Biochemist: The target is ribosomal RNA large subunit methyltransferase E from Gammaproteobacteria: MSGVRTAEQARAMYLCELALDLAGRVLRPGGDFLIKIFHGEGFDAYHKQVRETFDKVQMRKPLSSRDRSREQCLLARGFRGM

The starting nanobody, numbered sequentially along its chain, is: QVKLEESGGGLVQAGGSLRLSCAASERISNSNAMAWFRQAPGAEREFVAVIRWNGDETYYADSVKGRFTISRDNAKVTVYLQMNNLKREDTAVYFCAVGRGFFRLLEPDGADYWGQGTQVTVSS

The two are predicted to dock like this:
């Protein structure tokens, strides 16, 4: 199975990639990055990209999130600068 | 600096097929993606298809789904666009692009490098 199948998931991942690109432009080495993300197509590749860019990556459920929400936060610590 | 060179464009009758190629001058990072865009006279450059350089993920504009196929050959550092069942509205200059984000390449501002373009003209 290849390719992204829903326009909504593609748009969500577009925004996630844009946010990471912008963060890479402003963060100093050692900086942190926090973003709201939903599981779906493209998530695994994005998660891998973040792990290559930061020292530690953790998935956290937002404090205000309801149990059944697919919403999670990706917390990346230790920006490598490249 | 990546230089991109498109080829394979030309004149074709409606219903026909063409295969475009885009060769990169240097190796592409595994985290990058490559895409095809097109621009008809008087229009803005629009997304056609994208492929992840180190994976099988692809995404297509609705107007080309089922007719166009993007593929890659990492050894030749080349991306392809197989265009089948061509229509008059497919007439455009086709551009190859490379960018750091697969989903970022759904828009032209996500591209870091562009080729010069190759003309595709579909006649009735």
């Amino acid at each position: 199975m290849s390719g992204v199948r829903t326009a909504e998931q593609a748009r969500a991942m577009y925004l996630c990639e844009l946010a990471l690109d912008l963060a890479g432009r402003v963060l100093r080495p050692g900086g942190d990055f926090l973003i709201k993300i939903f599981h779906g197509e493209g998530f695994d590749a994005y998660h891998k990209q973040v792990r290559e860019t930061f020292d530690k990556v953790q998935m956290r459920k937002p404090l205000s999130s309801r149990d059944r929400s697919r919403e999670q936060c990706l917390l990346a610590r230790g920006f490598r600068g490249m | 600096q990546v230089k991109l060179e498109e080829s394979g464009g030309g004149l074709v009758q409606a219903g026909g097929s063409l295969r475009l190629s885009c060769a990169a001058s240097e190796r592409i990072s595994n985290s990058n993606a490559m895409a095809w865009f097109r621009q008809a006279p008087g229009a803005e450059r629009e997304f056609v298809a994208v492929i992840r350089w180190n994976g099988d993920e692809t995404y297509y504009a609705d107007s080309v789904k089922g007719r166009f196929t993007i593929s890659r050959d990492n050894a030749k550092v080349t991306v392809y666009l197989q265009m089948n069942n061509l229509k008059r509205e497919d007439t455009a200059v086709y551009f190859c692009a490379v960018g750091r984000g697969f989903f970022r390449l759904l828009e032209p501002d996500g591209a870091d490098y562009w080729g010069q373009g190759t003309q595709v003209t579909v006649s009735s």

Structural biologist: Every structure and binding outcome here is a computed prediction, not an experimental measurement.

Biochemist: The first round makes E57V, T58I, G101E and F103Y. Binder Glu57 and Thr58 lack steady contacts, and Gly101 grazes target Glu17. Binder Phe103 lies against target Val4, Ala10, Met13, Tyr14, Glu17 and Gly42, with a backbone hydrogen bond to Glu17. Does predicted binding survive intact?

Structural biologist: No, it weakens greatly, and no reliable pose emerges. Glutamate at 101 might repel target Glu17, but no substitution can be singled out. The starting design remains our baseline.

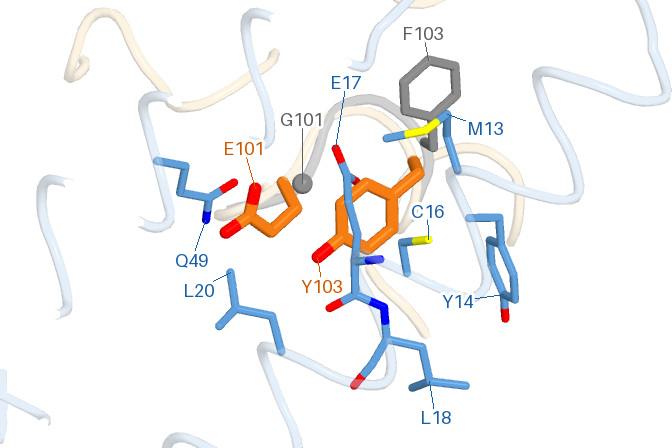
F103Y and G101E overlaid on the earlier pose, with old side chains gray, new ones orange, and target residues including Tyr14 and Glu17 blue. Only one of the repeated predictions is pictured each time, with dashes for its possible hydrogen bonds; the text counts only contacts that most of the models share.

Biochemist: Binder Arg104 rests against target Tyr14, Glu17 and Leu18, with a backbone hydrogen bond to Glu17 and a salt bridge to Asp21. Is R104K a stronger binder than the baseline?

Structural biologist: No, it is predicted to be weaker, with no dependable placement. Lysine keeps the positive charge, so the side chain's shape and packing probably matter.

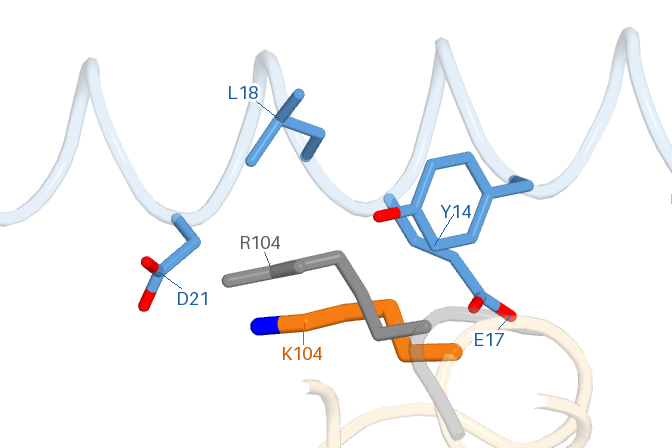
R104K with target Tyr14, Glu17, Leu18 and Asp21.

Biochemist: Next come Y59L, R100I, F103Y and R104Q. Binder Tyr59 touches target Val4 and Ala10, while Arg100 pairs with target Asp21, near Arg25. Do these tighten or loosen the modelled complex?

Structural biologist: They loosen it severely, leaving the pose uncertain. Removing both salt bridges to target Asp21 may contribute.

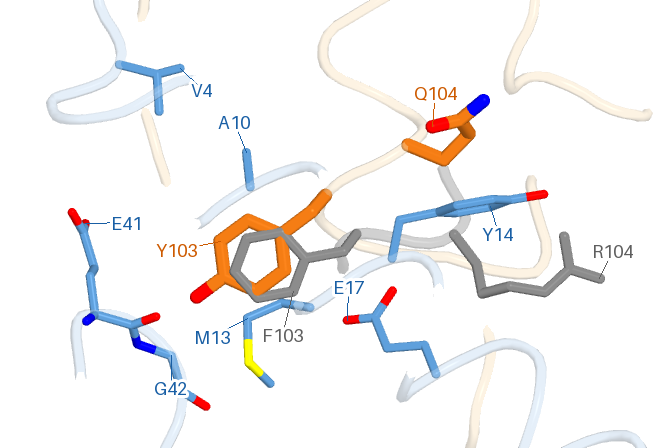
F103Y and R104Q with target Met13, Tyr14 and Glu17.

Biochemist: Consider N54D, Y59D, F102A and R104S. Binder Asn54 has no steady partner, and Phe102 makes a backbone hydrogen bond to target Glu17. Would this variant be preferred?

Structural biologist: No, the baseline is predicted to bind far better. The variant finds no convincing pose, perhaps because it sheds three large side chains and adds negative charge against an acidic site.

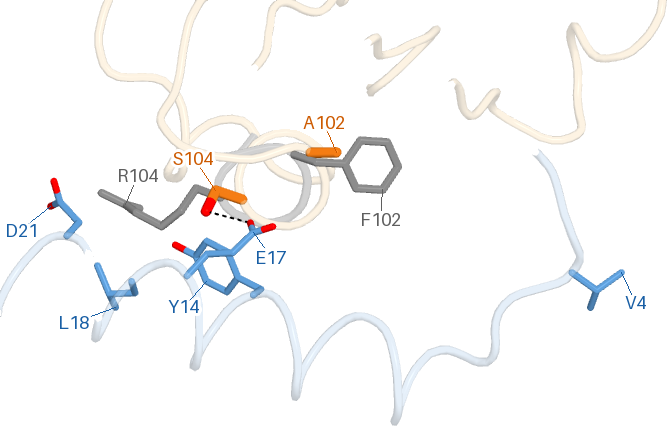
R104S and F102A with target Tyr14, Glu17 and Asp21.

Biochemist: What would you anticipate from G101F, where the binder's glycine only brushes target Glu17?

Structural biologist: A large predicted improvement, making this the new baseline. Phe101 settles against target Glu17, Leu20, Asp21 and Gln49, and binder Arg100 gains a backbone hydrogen bond to Gln49. The ring probably covers surface that glycine leaves bare, including the leucine and the carbon portions of its polar neighbours.

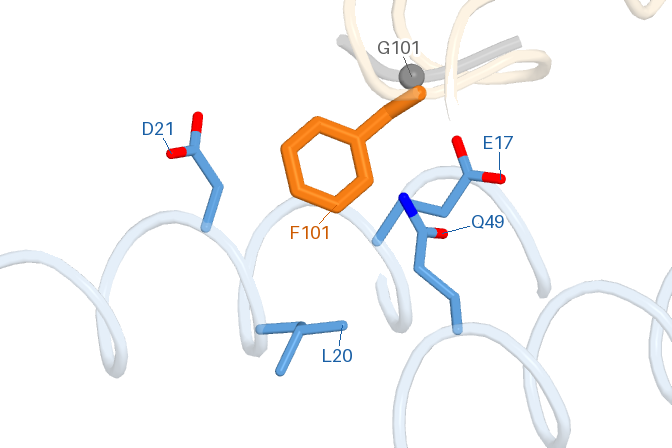
G101F with target Glu17, Leu20, Asp21 and Gln49.

Biochemist: Binder Asp56 makes no lasting target contact. Does predicted binding survive D56G intact?

Structural biologist: No, it weakens sharply. Gly56 has no partner either, but the pose shifts. Binder Asn54, Glu57 and Phe101 gain contacts with target Glu52, Ala45 and Tyr14, respectively, while binder Tyr59, Arg100 and Phe101 lose theirs with Ala10, Gln49 and Leu20. Glycine may make CDR2 too flexible to support the earlier arrangement.

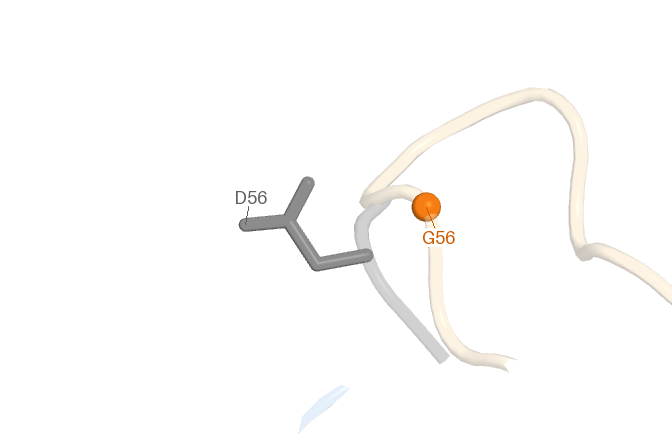
D56G, with the earlier binder overlaid on the new pose.

Biochemist: Take R100M, F103K, R104W and D109F. These replace both binder arginines paired with target Asp21, the ring against target Met13, and an aspartate skimming target Tyr14. Is this a stronger binder?

Structural biologist: No, it is predicted to be far weaker and cannot be placed reliably. Burying lysine where a ring sat could be costly, though the other substitutions may share the blame.

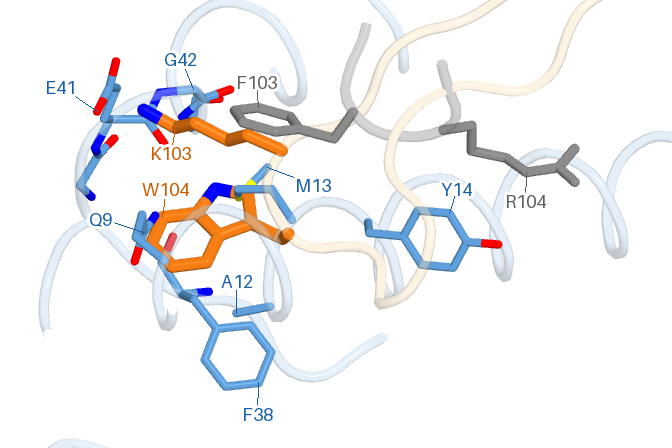
R104W and F103K overlaid on the earlier pose, with target Met13, Tyr14 and Gly42.

Biochemist: Binder Ile28, in CDR1, has no consistent target contact. Does I28L tighten or loosen the complex?

Structural biologist: Neither; modelled binding is about the same. Leucine also stays out of contact, which probably explains it. The baseline keeps isoleucine.

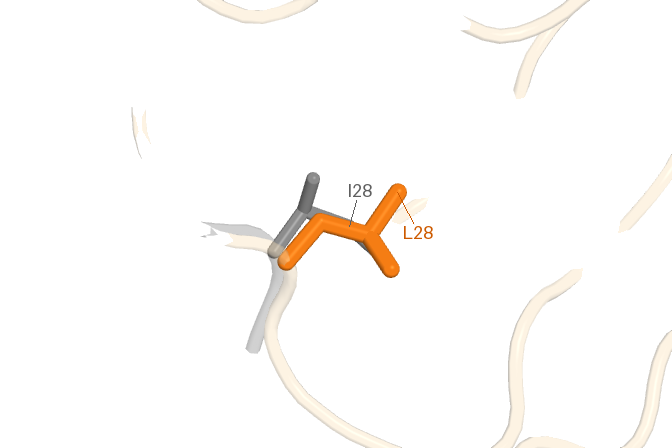
The binder's I28L substitution in close-up.

Biochemist: Now S31T, T58N, F103M and R104V. Besides the two CDR3 residues against target Tyr14, these change binder Ser31, hydrogen-bonded to target Glu52, and Thr58, which grazes target Glu41. Would this variant be preferred?

Structural biologist: No, the predictions strongly favor the baseline. Thr31 and Asn58 lack steady contacts, Met103 misses target Met13 and Gly42, and Val104 keeps its packing without the salt bridge. Binder Tyr59 leaves target Ala10, although Glu107 gains a hydrogen bond to target Tyr14. The accumulated losses probably outweigh that gain.

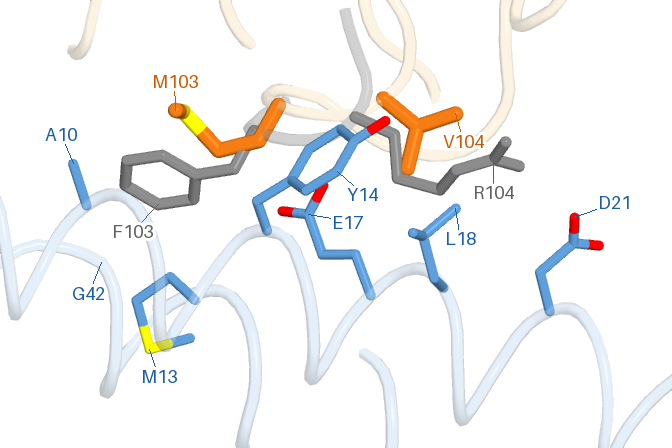
F103M and R104V with target Met13, Tyr14, Leu18 and Asp21.

Biochemist: What would you expect from F103I, replacing the ring that spans target Ala10, Met13, Tyr14, Glu17 and Gly42?

Structural biologist: A steep predicted decline, with no trustworthy pose. Hydrophobicity alone seems insufficient: short, branched isoleucine probably cannot cover this patch as a flat ring does.

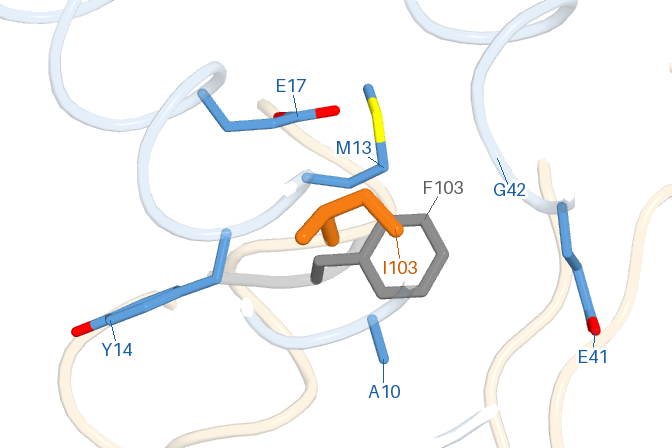
F103I with target Ala10, Met13, Tyr14 and Gly42.

Biochemist: S31D, Y59N, F103H and D109E alter binder residues touching target Glu52, Ala10, the Met13 patch and, lightly, Tyr14. Does predicted binding survive intact?

Structural biologist: No, it weakens. Asp31 gains a salt bridge to target Lys48 and a backbone hydrogen bond to Gln49, but sits near the like-charged Glu52. His103 adds a hydrogen bond to target Glu17 but misses Gly42. Asn59 and Glu109 have no steady partners, and binder Phe102 loses its bond to Glu17. The new polar contacts apparently fail to compensate.

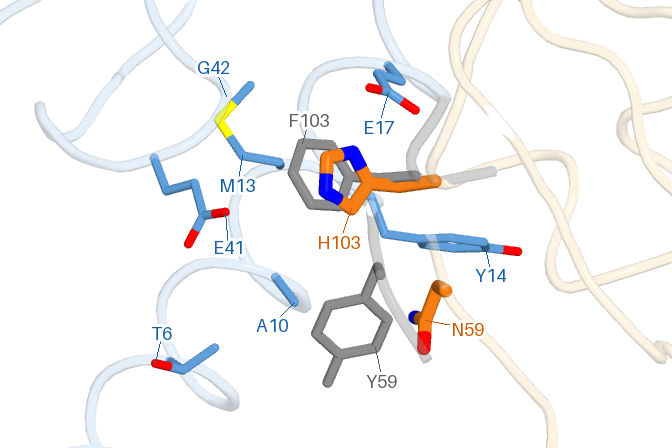
F103H and Y59N with target Ala10, Met13, Tyr14 and Glu17.

Biochemist: Next are S31N, F103Y, R104L and D109E, at binder positions contacting target Glu52, the Met13 patch, Leu18 and Asp21, and marginally Tyr14. Is this a stronger binder than the baseline?

Structural biologist: Yes, it is predicted to be stronger, and all four carry forward. Asn31 keeps the hydrogen bond to target Glu52, Tyr103 retains the phenylalanine's contacts, and Glu109 has no steady partner. Leu104 preserves the backbone bond and packing against target Tyr14, Glu17 and Leu18. It gives up the Asp21 salt bridge but removes a positive charge near target Arg25. That trade may help, though no substitution is isolated here.

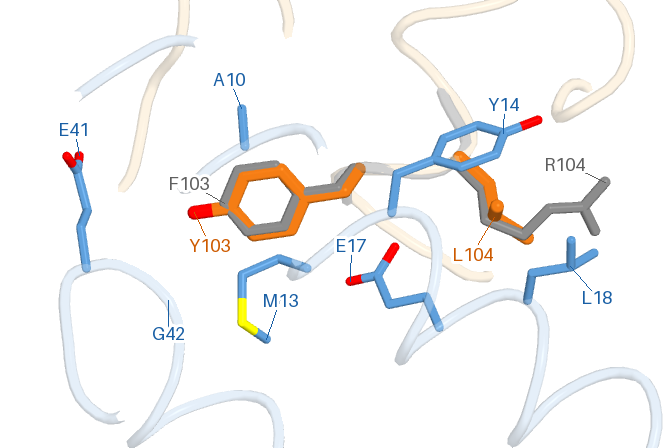
F103Y and R104L with target Met13, Tyr14, Glu17 and Leu18.

Biochemist: Binder Phe101 covers target Glu17, Leu20, Asp21 and Gln49. Does F101L tighten or loosen the modelled complex?

Structural biologist: It loosens it. Leu101 still touches Glu17 and Gln49 but loses Leu20 and Asp21, suggesting that the ring's breadth matters.

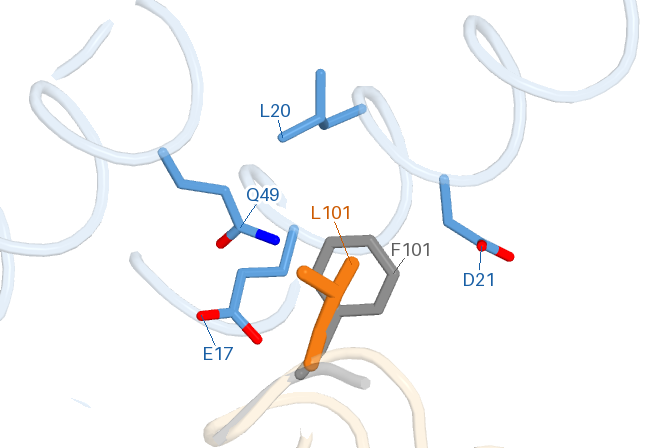
F101L with target Glu17, Leu20, Asp21 and Gln49.

Biochemist: Binder Tyr103 lies across target Ala10, Met13, Tyr14, Glu17 and Gly42. Would Y103E be preferred?

Structural biologist: No, the baseline is predicted to bind far better, and the variant's pose is unresolved. Glutamate probably suffers from losing the ring's packing and from bringing negative charge beside target Glu17.

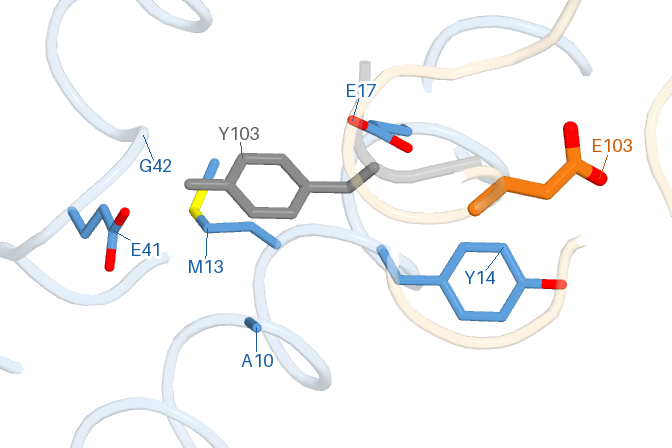
Y103E with target Met13, Tyr14, Glu17 and Glu41.

Biochemist: Binder Glu57 only skims target Glu41, Gly42 and Ala45. What would you anticipate from E57N?

Structural biologist: Essentially no predicted change, so the baseline stands. Asn57 makes no steady contact, suggesting those glancing touches contribute little.

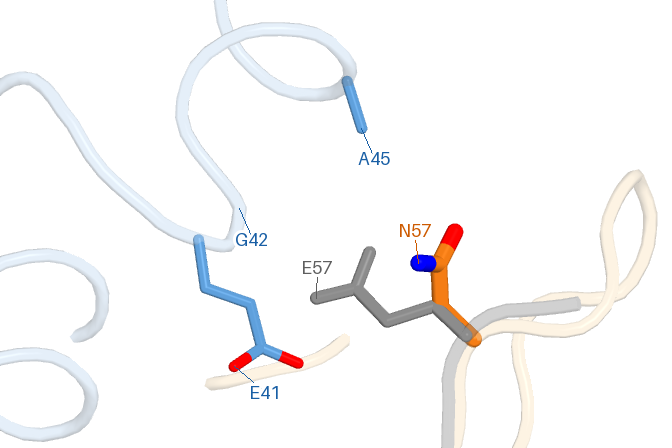
E57N with target Glu41, Gly42 and Ala45.

Biochemist: E57R, F101L, F102G and Y103R change that peripheral glutamate and three binder aromatics contacting target Glu17. Does predicted binding survive intact?

Structural biologist: No, it weakens drastically, with no credible pose. F101L is unfavorable alone, and removing the neighbouring rings probably costs more packing and loop stability.

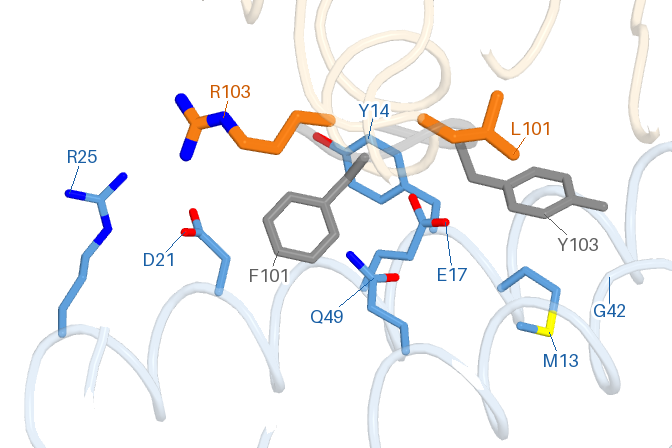
Y103R and F101L overlaid on the earlier pose, with target Met13, Glu17 and Gln49.

Biochemist: Y103S puts a small side chain where the binder's ring meets target Met13 and Tyr14. Is it a stronger binder?

Structural biologist: No, it is predicted to be far weaker, without a settled pose. Serine offers a hydroxyl but no ring, again pointing to aromatic packing as the requirement.

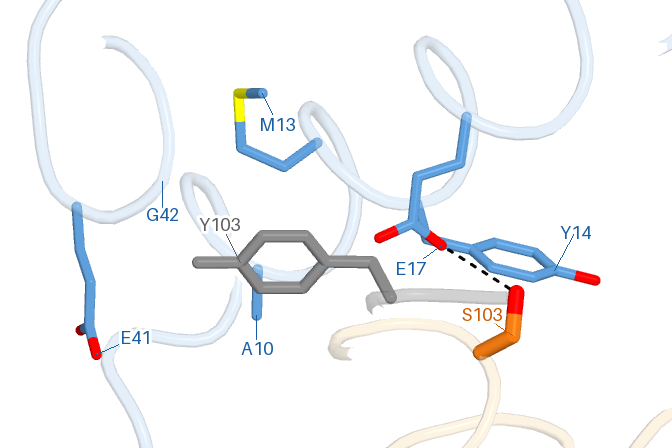
Y103S with target Ala10, Met13, Tyr14 and Glu17.

Biochemist: Which design comes out best overall?

Structural biologist: The one carrying S31N, G101F, F103Y, R104L and D109E. It is predicted to bind far better than the start, with moderate confidence in its interface: QVKLEESGGGLVQAGGSLRLSCAASERISNNNAMAWFRQAPGAEREFVAVIRWNGDETYYADSVKGRFTISRDNAKVTVYLQMNNLKREDTAVYFCAVGRFFYLLLEPEGADYWGQGTQVTVSS

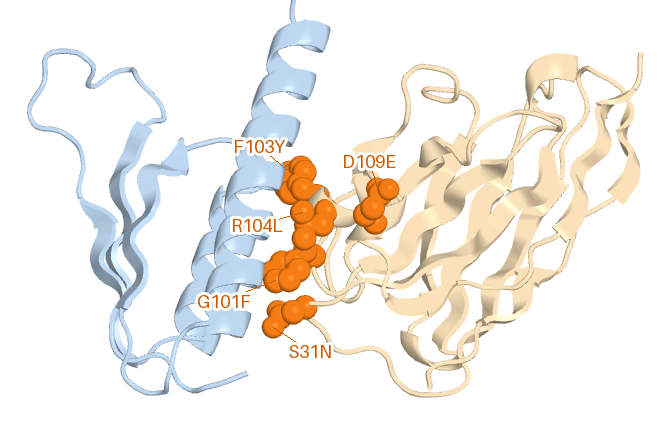
The final complex, with the target pale blue, the binder pale orange and side chains differing from the start as orange spheres.

Biochemist: What does this target want from a binder?

Structural biologist: The predictions favor a hydrophobic CDR3 stretch laid against the target's helical surface from Ala10 to Asp21. Binder position 101 does best with phenylalanine, which reaches target Leu20. Position 103 favors phenylalanine or tyrosine across target Met13, Tyr14 and Gly42. At 104, leucine or arginine supplies packing against target Tyr14 and Leu18, and the salt bridge appears dispensable.

Binder residues 102 to 104 hold target Glu17 through backbone hydrogen bonds. Around them, binder Arg100 pairs with target Asp21, Asn31 bonds to target Glu52, and Tyr59 and Glu107 rest against target Ala10 and Tyr14, respectively.

The predictions disfavor small, branched or charged residues at 103, a smaller side chain at 101, lysine at 104, and glycine at 56, even though that position makes no steady contact with the target.